Interviewer: How does a nanobody grip a surface that mixes exposed hydrocarbon with charges and backbone groups that must shed water to pair up? The target is phospholipase A2 from Bombus pensylvanicus.

Target sequence: IIYPGTLWCGNGNIANGTNELGLWKETDACCRTHDMCPDIIEAHGSKHGLTNPADYTRLNCECDEEFRHCLHNSGDAVSAAFVGRTYFTILGTQCFRLDYPIVKCKVKSTILRECKEYEFDTNAPQKYQWFDVLSY

Starting nanobody: QVQLVESGGGLVQAGGSLRLSCAASGFTSGPYLVAWFRRAPGKEREFVAYISWDGRLTEYTDSVKGRFTISRDHAKNTVSLQMNSLRPEDTAVYYCAKVGLKGRGLVIYWGQGTRVTVSA

Computed backbone of the complex, before any changes:
Amino acid sequence: IIYPGTLWCGNGNIANGTNELGLWKETDACCRTHDMCPDIIEAHGSKHGLTNPADYTRLNCECDEEFRHCLHNSGDAVSAAFVGRTYFTILGTQCFRLDYPIVKCKVKSTILRECKEYEFDTNAPQKYQWFDVLSY
Amino acid sequence: QVQLVESGGGLVQAGGSLRLSCAASGFTSGPYLVAWFRRAPGKEREFVAYISWDGRLTEYTDSVKGRFTISRDHAKNTVSLQMNSLRPEDTAVYYCAKVGLKGRGLVIYWGQGTRVTVSA
């Protein structure tokens, strides 16, 4: 259930404590930090006025972006690329954050159609809403 | 309920070819990917190749690029790995895996593996 050579990259974890890391230490540490995200909406749960329709947990965008950057900086390049491309590019979830209301998507990815840049209504109050994650 | 069954492994001489097949049941609509991993004696499973659920994205580990081809047959709900120009270092148990999302991260459903032995 966990990516081979890691303790934290998968649904749940098999670590003996928060300090234990697997063979691919840098990538595993990225997954550990991501697993500890404090602001989440569980499958079919509601929070911040949003309802998560997915069968998996969706996270505050800050956690997903930190994850993306962490993987790109990992010295365990093969494992990091597999995890990152799978999570962000192939499976393509959404994250949530507080921001000005989205008017439209300005720039879309050429392959997967995820939104890369949004236009906002900066004259309206900010609200929690869903954003596409960037591809890896 | 996701079940993956690998087939096509065997003994082959260096320079030869094998075609591995992965049949899956209980697939839902995407997104997911299907990947091949391998485990050589005494080592961890390592990534070999993947194909996305819609067939549009593929990727290979460097050591197999140009020799292995991953493909998908939507009608038969199977994924194949064509392995050409095999080398003794390709000897391993090959596993098919379905990778998706559950909870906060990836979930991987593993097949039972099929053995590939490449003799010098």
């Amino acid at each position: 259930i966990i990516y081979p050579g890691t303790l934290w990259c998968g649904n749940g974890n098999i670590a003996n404590g928060t300090n234990e890391l697997g063979l691919w230490k840098e990538t595993d540490a990225c997954c550990r930090t991501h697993d500890m995200c404090p602001d989440i909406i569980e499958a079919h749960g509601s929070k911040h006025g949003l309802t998560n329709p997915a069968d998996y947990t969706r996270l505050n965008c800050e956690c997903d972006e930190e994850f993306r950057h962490c993987l790109h900086n990992s010295g365990d390049a093969v494992s990091a690329a597999f995890v990152g491309r799978t999570y962000f590019t192939i499976l393509g979830t959404q994250c949530f954050r507080l921001d000005y209301p989205i008017v439209k998507c300005k720039v879309k990815s050429t392959i997967l159609r995820e939104c890369k840049e949004y236009e906002f209504d900066t004259n309206a109050p900010q609200k929690y809403q869903w954003f596409d994650v960037l591809s890896y | 309920q996701v079940q993956l069954v690998e087939s096509g492994g065997g003994l082959v001489q260096a320079g030869g070819s094998l075609r591995l097949s992965c049949a899956a049941s209980g697939f839902t609509s995407g997104p997911y990917l299907v990947a091949w991993f391998r485990r050589a004696p005494g080592k961890e499973r390592e990534f070999v190749a993947y194909i996305s659920w819609d067939g549009r994205l593929t990727e290979y580990t460097d050591s197999v690029k140009g020799r292995f081809t991953i493909s998908r047959d939507h009608a038969k709900n199977t994924v194949s790995l064509q392995m050409n120009s095999l080398r003794p270092e390709d000897t391993a148990v090959y596993y098919c895996a379905k990778v998706g999302l559950k909870g906060r991260g990836l979930v991987i459903y593993w097949g039972q593996g099929t053995r590939v032995t490449v003799s010098a």

Designer: It has to match both shape and polarity. All structures and binding effects here are computed, not measured, and may be mistaken. Numbering is sequential along each chain, not by an antibody scheme. Each mutant is built on the incumbent, the best binder so far, and its substitutions carry forward only if it takes over.

Interviewer: Binder L57 touches target I90, R104 hydrogen-bonds to the target's D35 and C37 backbone, and G105 grazes target G10 and N11. Say whether L57V/R104I/G105Q hurts or helps.

Designer: It is predicted to hurt. The pose changes, V57 loses contact, and Q105 bonds to target C9 and D35. I104 still packs but loses arginine's hydrogen bonds, which may contribute.

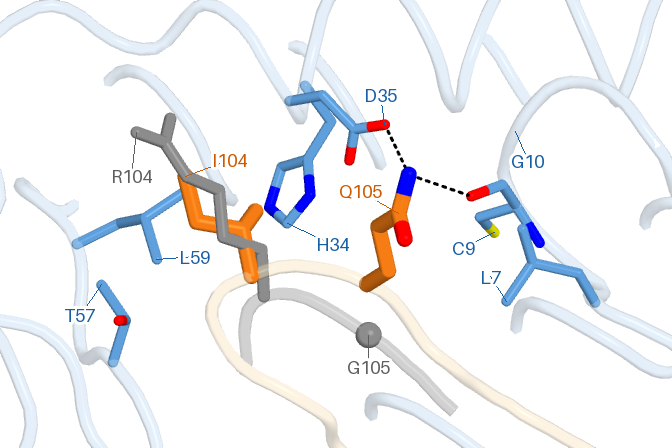
R104I/G105Q near target C9, H34 and D35, with old side chains gray, new ones orange and target residues blue. Here and below, any dashes link polar atoms that lie close in one sampled model; the discussion ignores those that don't recur across predictions.

Interviewer: W53R/R104S/I108F replaces that arginine, a light contact with target I90, and another with target I1, I2 and Y3. Does it favour binding or disfavour it?

Designer: Favours it, by prediction, and becomes the incumbent. R53 has no lasting contact, S104 hydrogen-bonds to target H34 and D35, and F108 covers target I1, I2, Y3 and F82. Polar pairing and broader packing could both contribute.

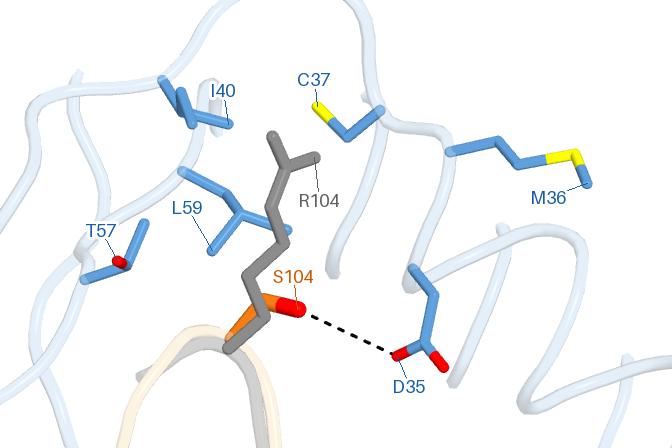
R104S beside target D35 and T57.

Interviewer: Binder V99 grazes target F82, L101 meets target Y56, Y87 and L91, and G103 pairs backbones with target T57. Would dropping V99F/L101M/G103M mean missing a better binder?

Designer: No, predicted binding declines sharply. No reliable pose emerges, so crowding is only a guess.

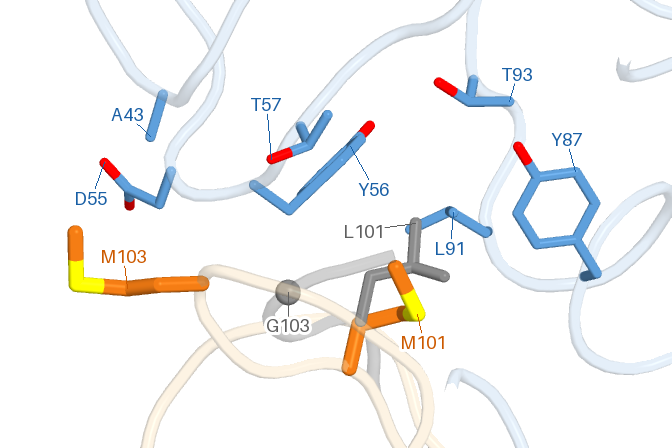
L101M/G103M near target Y56, T57 and Y87.

Interviewer: Binder S52 and L57 adjoin target I90, K102 touches target N11, and L106 meets target N11, V83, T86 and Y87. Does S52F/L57M/K102Y/L106I hurt or help?

Designer: Hurts, in the model. F52 packs against target I90, but I106 loses target V83 and F108 loses target I1. Isoleucine's earlier branching may fit less well.

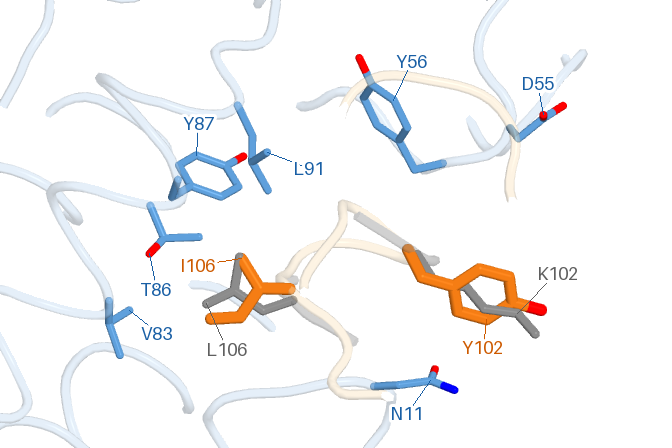
L106I/K102Y near target N11, V83 and Y87.

Interviewer: Binder Y32 and S52 skim target L91 and I90, E59 salt-bridges target R85, and S104 bonds to target H34 and D35. Is Y32I/S52Y/E59W/S104V favourable or unfavourable?

Designer: Strongly unfavourable, as computed, with no dependable pose. Removing the charge and the hydroxyl could cost polar pairings.

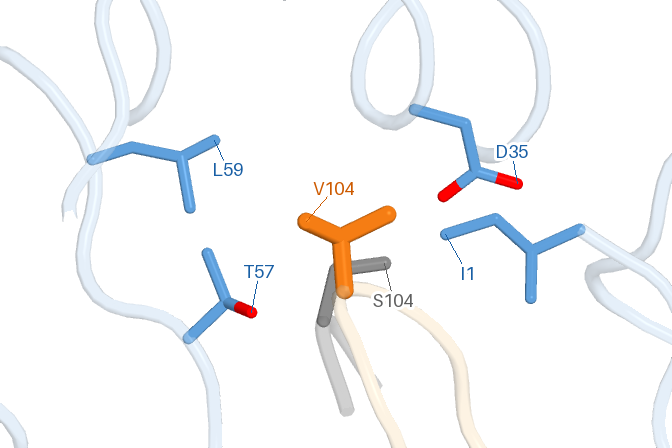
S104V near target D35 and T57.

Interviewer: Binder L57 rests on target I90, and G100 brushes target L91. I'm tempted to drop L57F/G100A. Would I miss a better binder?

Designer: Probably not; predicted binding seems to decline. F57 adds target L112, but S104 loses its bond to target H34 and L106 leaves target V83 and Y87, perhaps outweighing that gain.

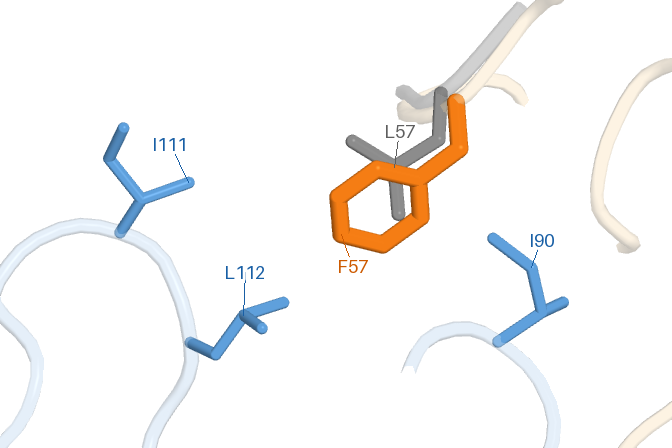
L57F near target I90 and L112.

Interviewer: Binder Y50 lies against target F82 and I90, and R56 bonds to the target's I111 backbone. Say whether Y50M/R56Y hurts or helps.

Designer: Neither, by prediction, so the incumbent stays. M50 keeps both partners, while the new tyrosine has none. The arginine's bond looks dispensable.

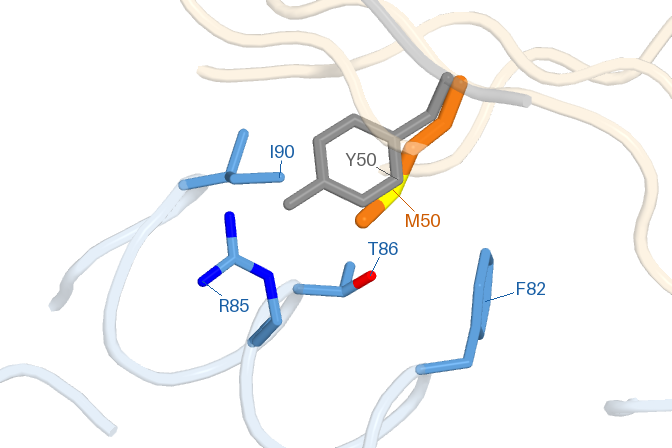
Y50M beside target F82 and I90.

Interviewer: Binder G30 has no stable partner, while R56, L57 and S104 meet target I111, I90 and D35 respectively. Does G30K/R56V/L57F/S104Y favour binding or disfavour it?

Designer: Disfavours it, in the model, although K30 salt-bridges target D55. Y104 packs against target D35 without serine's hydrogen bond, and binder S29 loses its bond to target D55. Those losses may matter more.

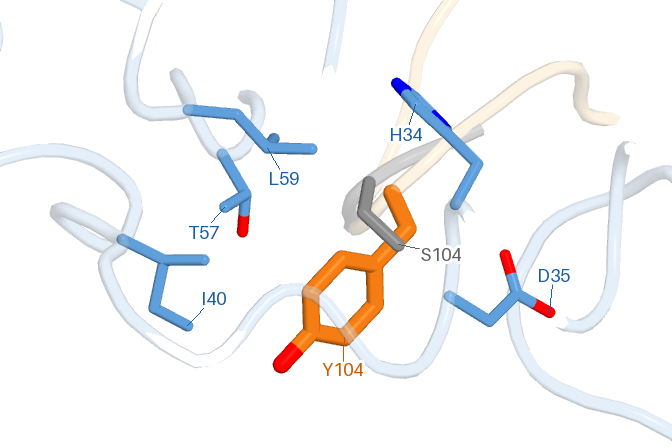
S104Y among target H34, D35, I40 and L59.

Interviewer: L57M/L101F/K102Y/G103L alters residues touching target I90, Y87, N11 and T57 respectively. Would skipping it sacrifice a better binder?

Designer: No, expected binding declines. F101 adds target T86 and L103 bonds to the target's D55 backbone, but binder positions 33, 50 and 57 all leave target I90. Added bulk may disturb packing elsewhere.

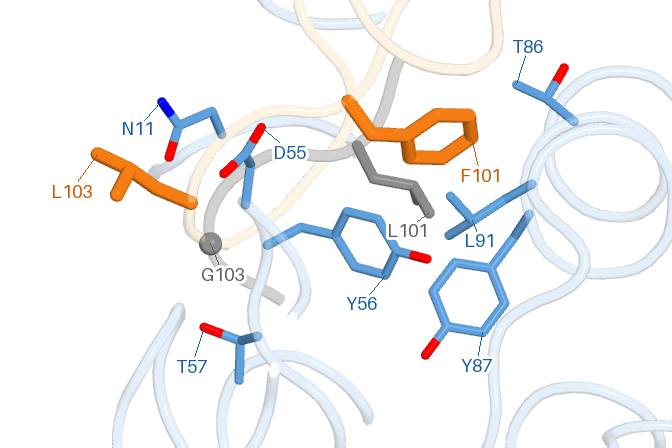
L101F/G103L near target D55, T57 and Y87.

Interviewer: Binder P31 and, faintly, G100 touch target L91; L57 touches target I90, and T58 has no regular contact. Does P31K/L57F/T58I/G100A hurt or help?

Designer: It is predicted to help, and becomes the incumbent. F57 spans target T89, I90 and L112. Since L57F/G100A alone is probably worse, P31K/T58I appears to make the difference. Their contacts don't explain why: K31 still touches target L91, and I58 has no partner.

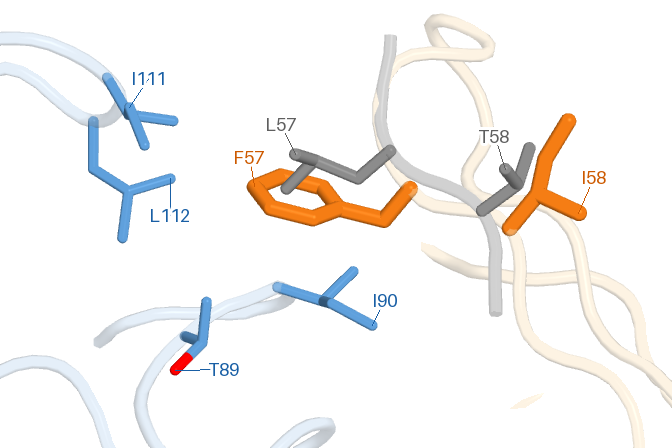
L57F/T58I near target T89, I90 and L112.

Interviewer: Binder Y32 grazes target L91, and F108 covers the target's first three residues and F82. Does Y32F/F108V favour binding or disfavour it?

Designer: Disfavours it, as modelled. The pose shifts, V108 moves to target T6 and W8, and binder F37 loses target Y3 and P4. Valine may be too small to replace the ring.

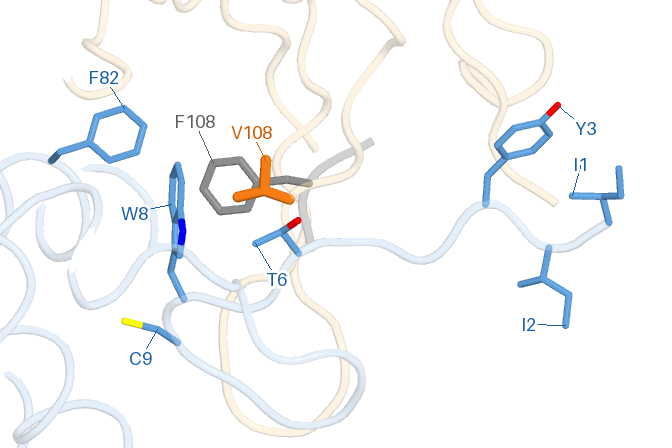
F108V near target Y3, T6, W8 and F82.

Interviewer: Binder K102, L106 and, lightly, V107 meet target N11, while F108 covers the target's N-terminus. Would dropping K102T/L106I/V107Y/F108M lose a better binder?

Designer: No, computed binding falls. M108 gains a backbone bond to target I1 but stops packing against I1 and I2, and I106 again loses target V83. Poorer shape matching is plausible.

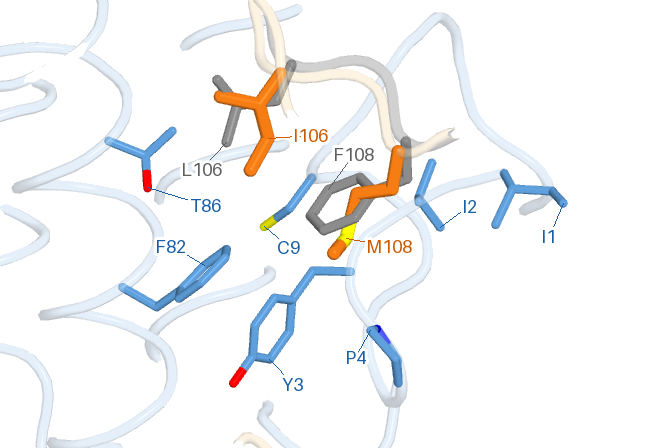
L106I/F108M near target I1, Y3, F82 and T86.

Interviewer: Binder L33 sits against target T86 and I90, and R56 bonds to target I111. Say whether L33H/R56Y hurts or helps.

Designer: Hurts greatly, by prediction, leaving no trustworthy pose. R56Y is tolerated alongside Y50M, so I suspect the polar histidine on a largely nonpolar patch.

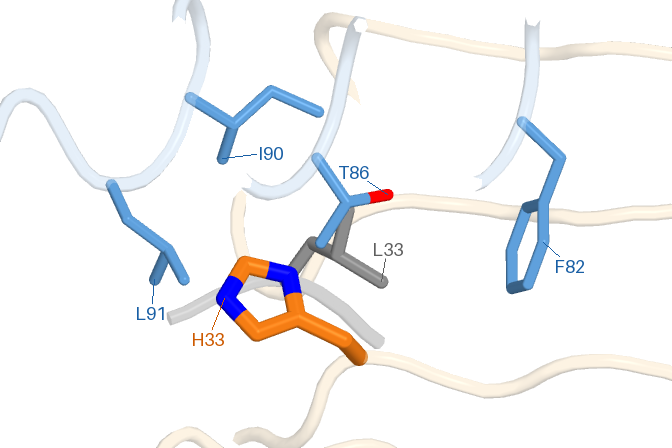
L33H near target T86 and I90.

Interviewer: Binder Y50 and F57 share target I90, S104 bonds to target H34, and F108 covers the target's N-terminus. Is Y50W/F57L/S104V/F108I favourable or unfavourable?

Designer: Strongly unfavourable, in the model. The pose shifts: W50 loses target F82, L57 disengages, V104 loses the bond, and I108 moves to target C9. Several anchors may weaken together.

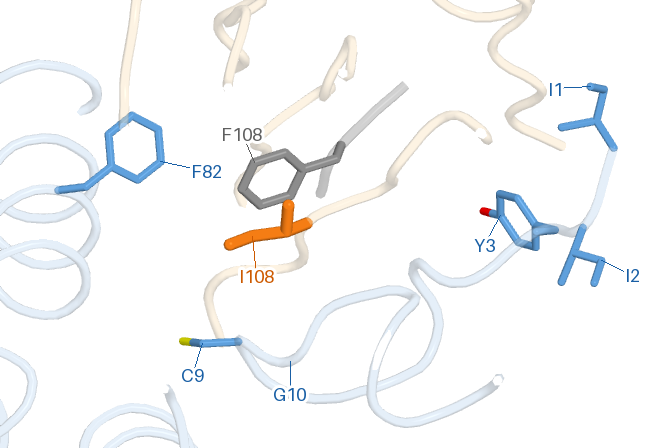
F108I near target Y3, C9 and F82.

Interviewer: Binder R56 packs against and bonds to target I111, and V107 skims target I1 and N11. Would dropping R56I/V107A mean missing a better binder?

Designer: Yes, keep it as the incumbent; predicted binding is slightly better. Both new residues only brush those same partners, so the contacts don't explain the gain.

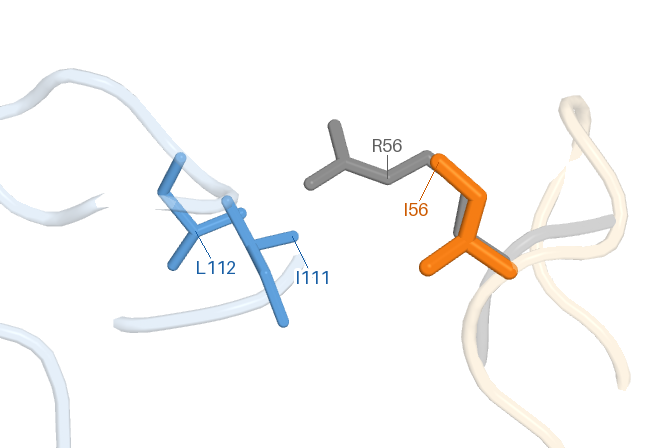
R56I beside target I111 and L112.

Interviewer: Binder K102 touches target N11, which A107 grazes. Does K102S/A107E hurt or help?

Designer: Hurts slightly, as computed. Both new residues hydrogen-bond to target N11, but binder A35 and Y50 lose target F82. The bonds may not repay the lost packing and the cost of shedding water.

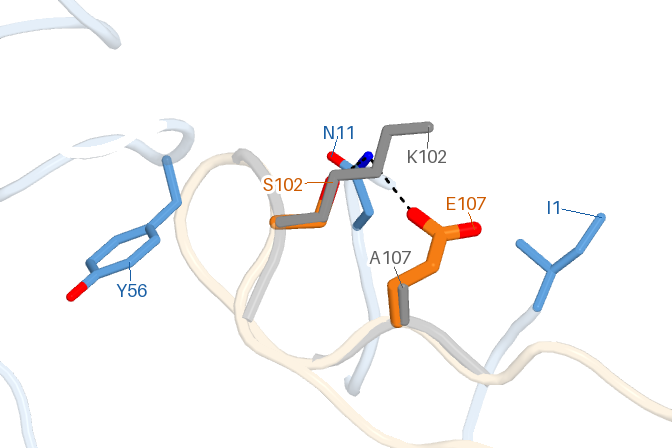
K102S/A107E near target I1 and N11.

Interviewer: Which design is best overall?

Designer: The one carrying P31K/W53R/R56I/L57F/T58I/G100A/R104S/V107A/I108F. It is predicted to bind far better than the start, with a confidently modelled interface.

Final sequence: QVQLVESGGGLVQAGGSLRLSCAASGFTSGKYLVAWFRRAPGKEREFVAYISRDGIFIEYTDSVKGRFTISRDHAKNTVSLQMNSLRPEDTAVYYCAKVALKGSGLAFYWGQGTRVTVSA

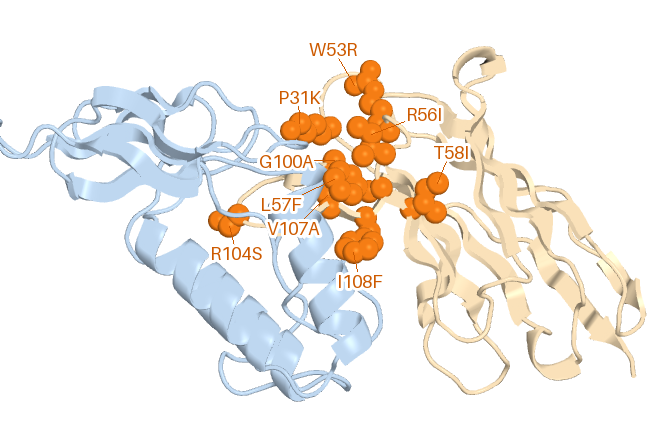
The final complex, with target pale blue, binder pale orange and side chains that differ from the start as orange spheres.

Interviewer: So what does this target want from a binder?

Designer: The predictions favour nonpolar cover over the target helix bearing F82, Y87, I90 and L91. That comes from binder leucines 33, 101 and 106, phenylalanine at 57, and tyrosine or perhaps methionine at 50. The target's N-terminus appears to suit an aromatic ring at binder 108, beside framework F37 and W110.

Around that core, they favour small, polar serine at binder 104, E59 opposite target R85, and backbone bonds from G103 and L106 to target T57 and N11.

Because substitutions come in groups, these preferences are inferences. They argue against polarity at binder 33, bulk at 99 to 103, hydrophobic residues at 104, isoleucine at 106, and losing the ring at 108. Extra hydrogen bonds seem a poor trade for established packing.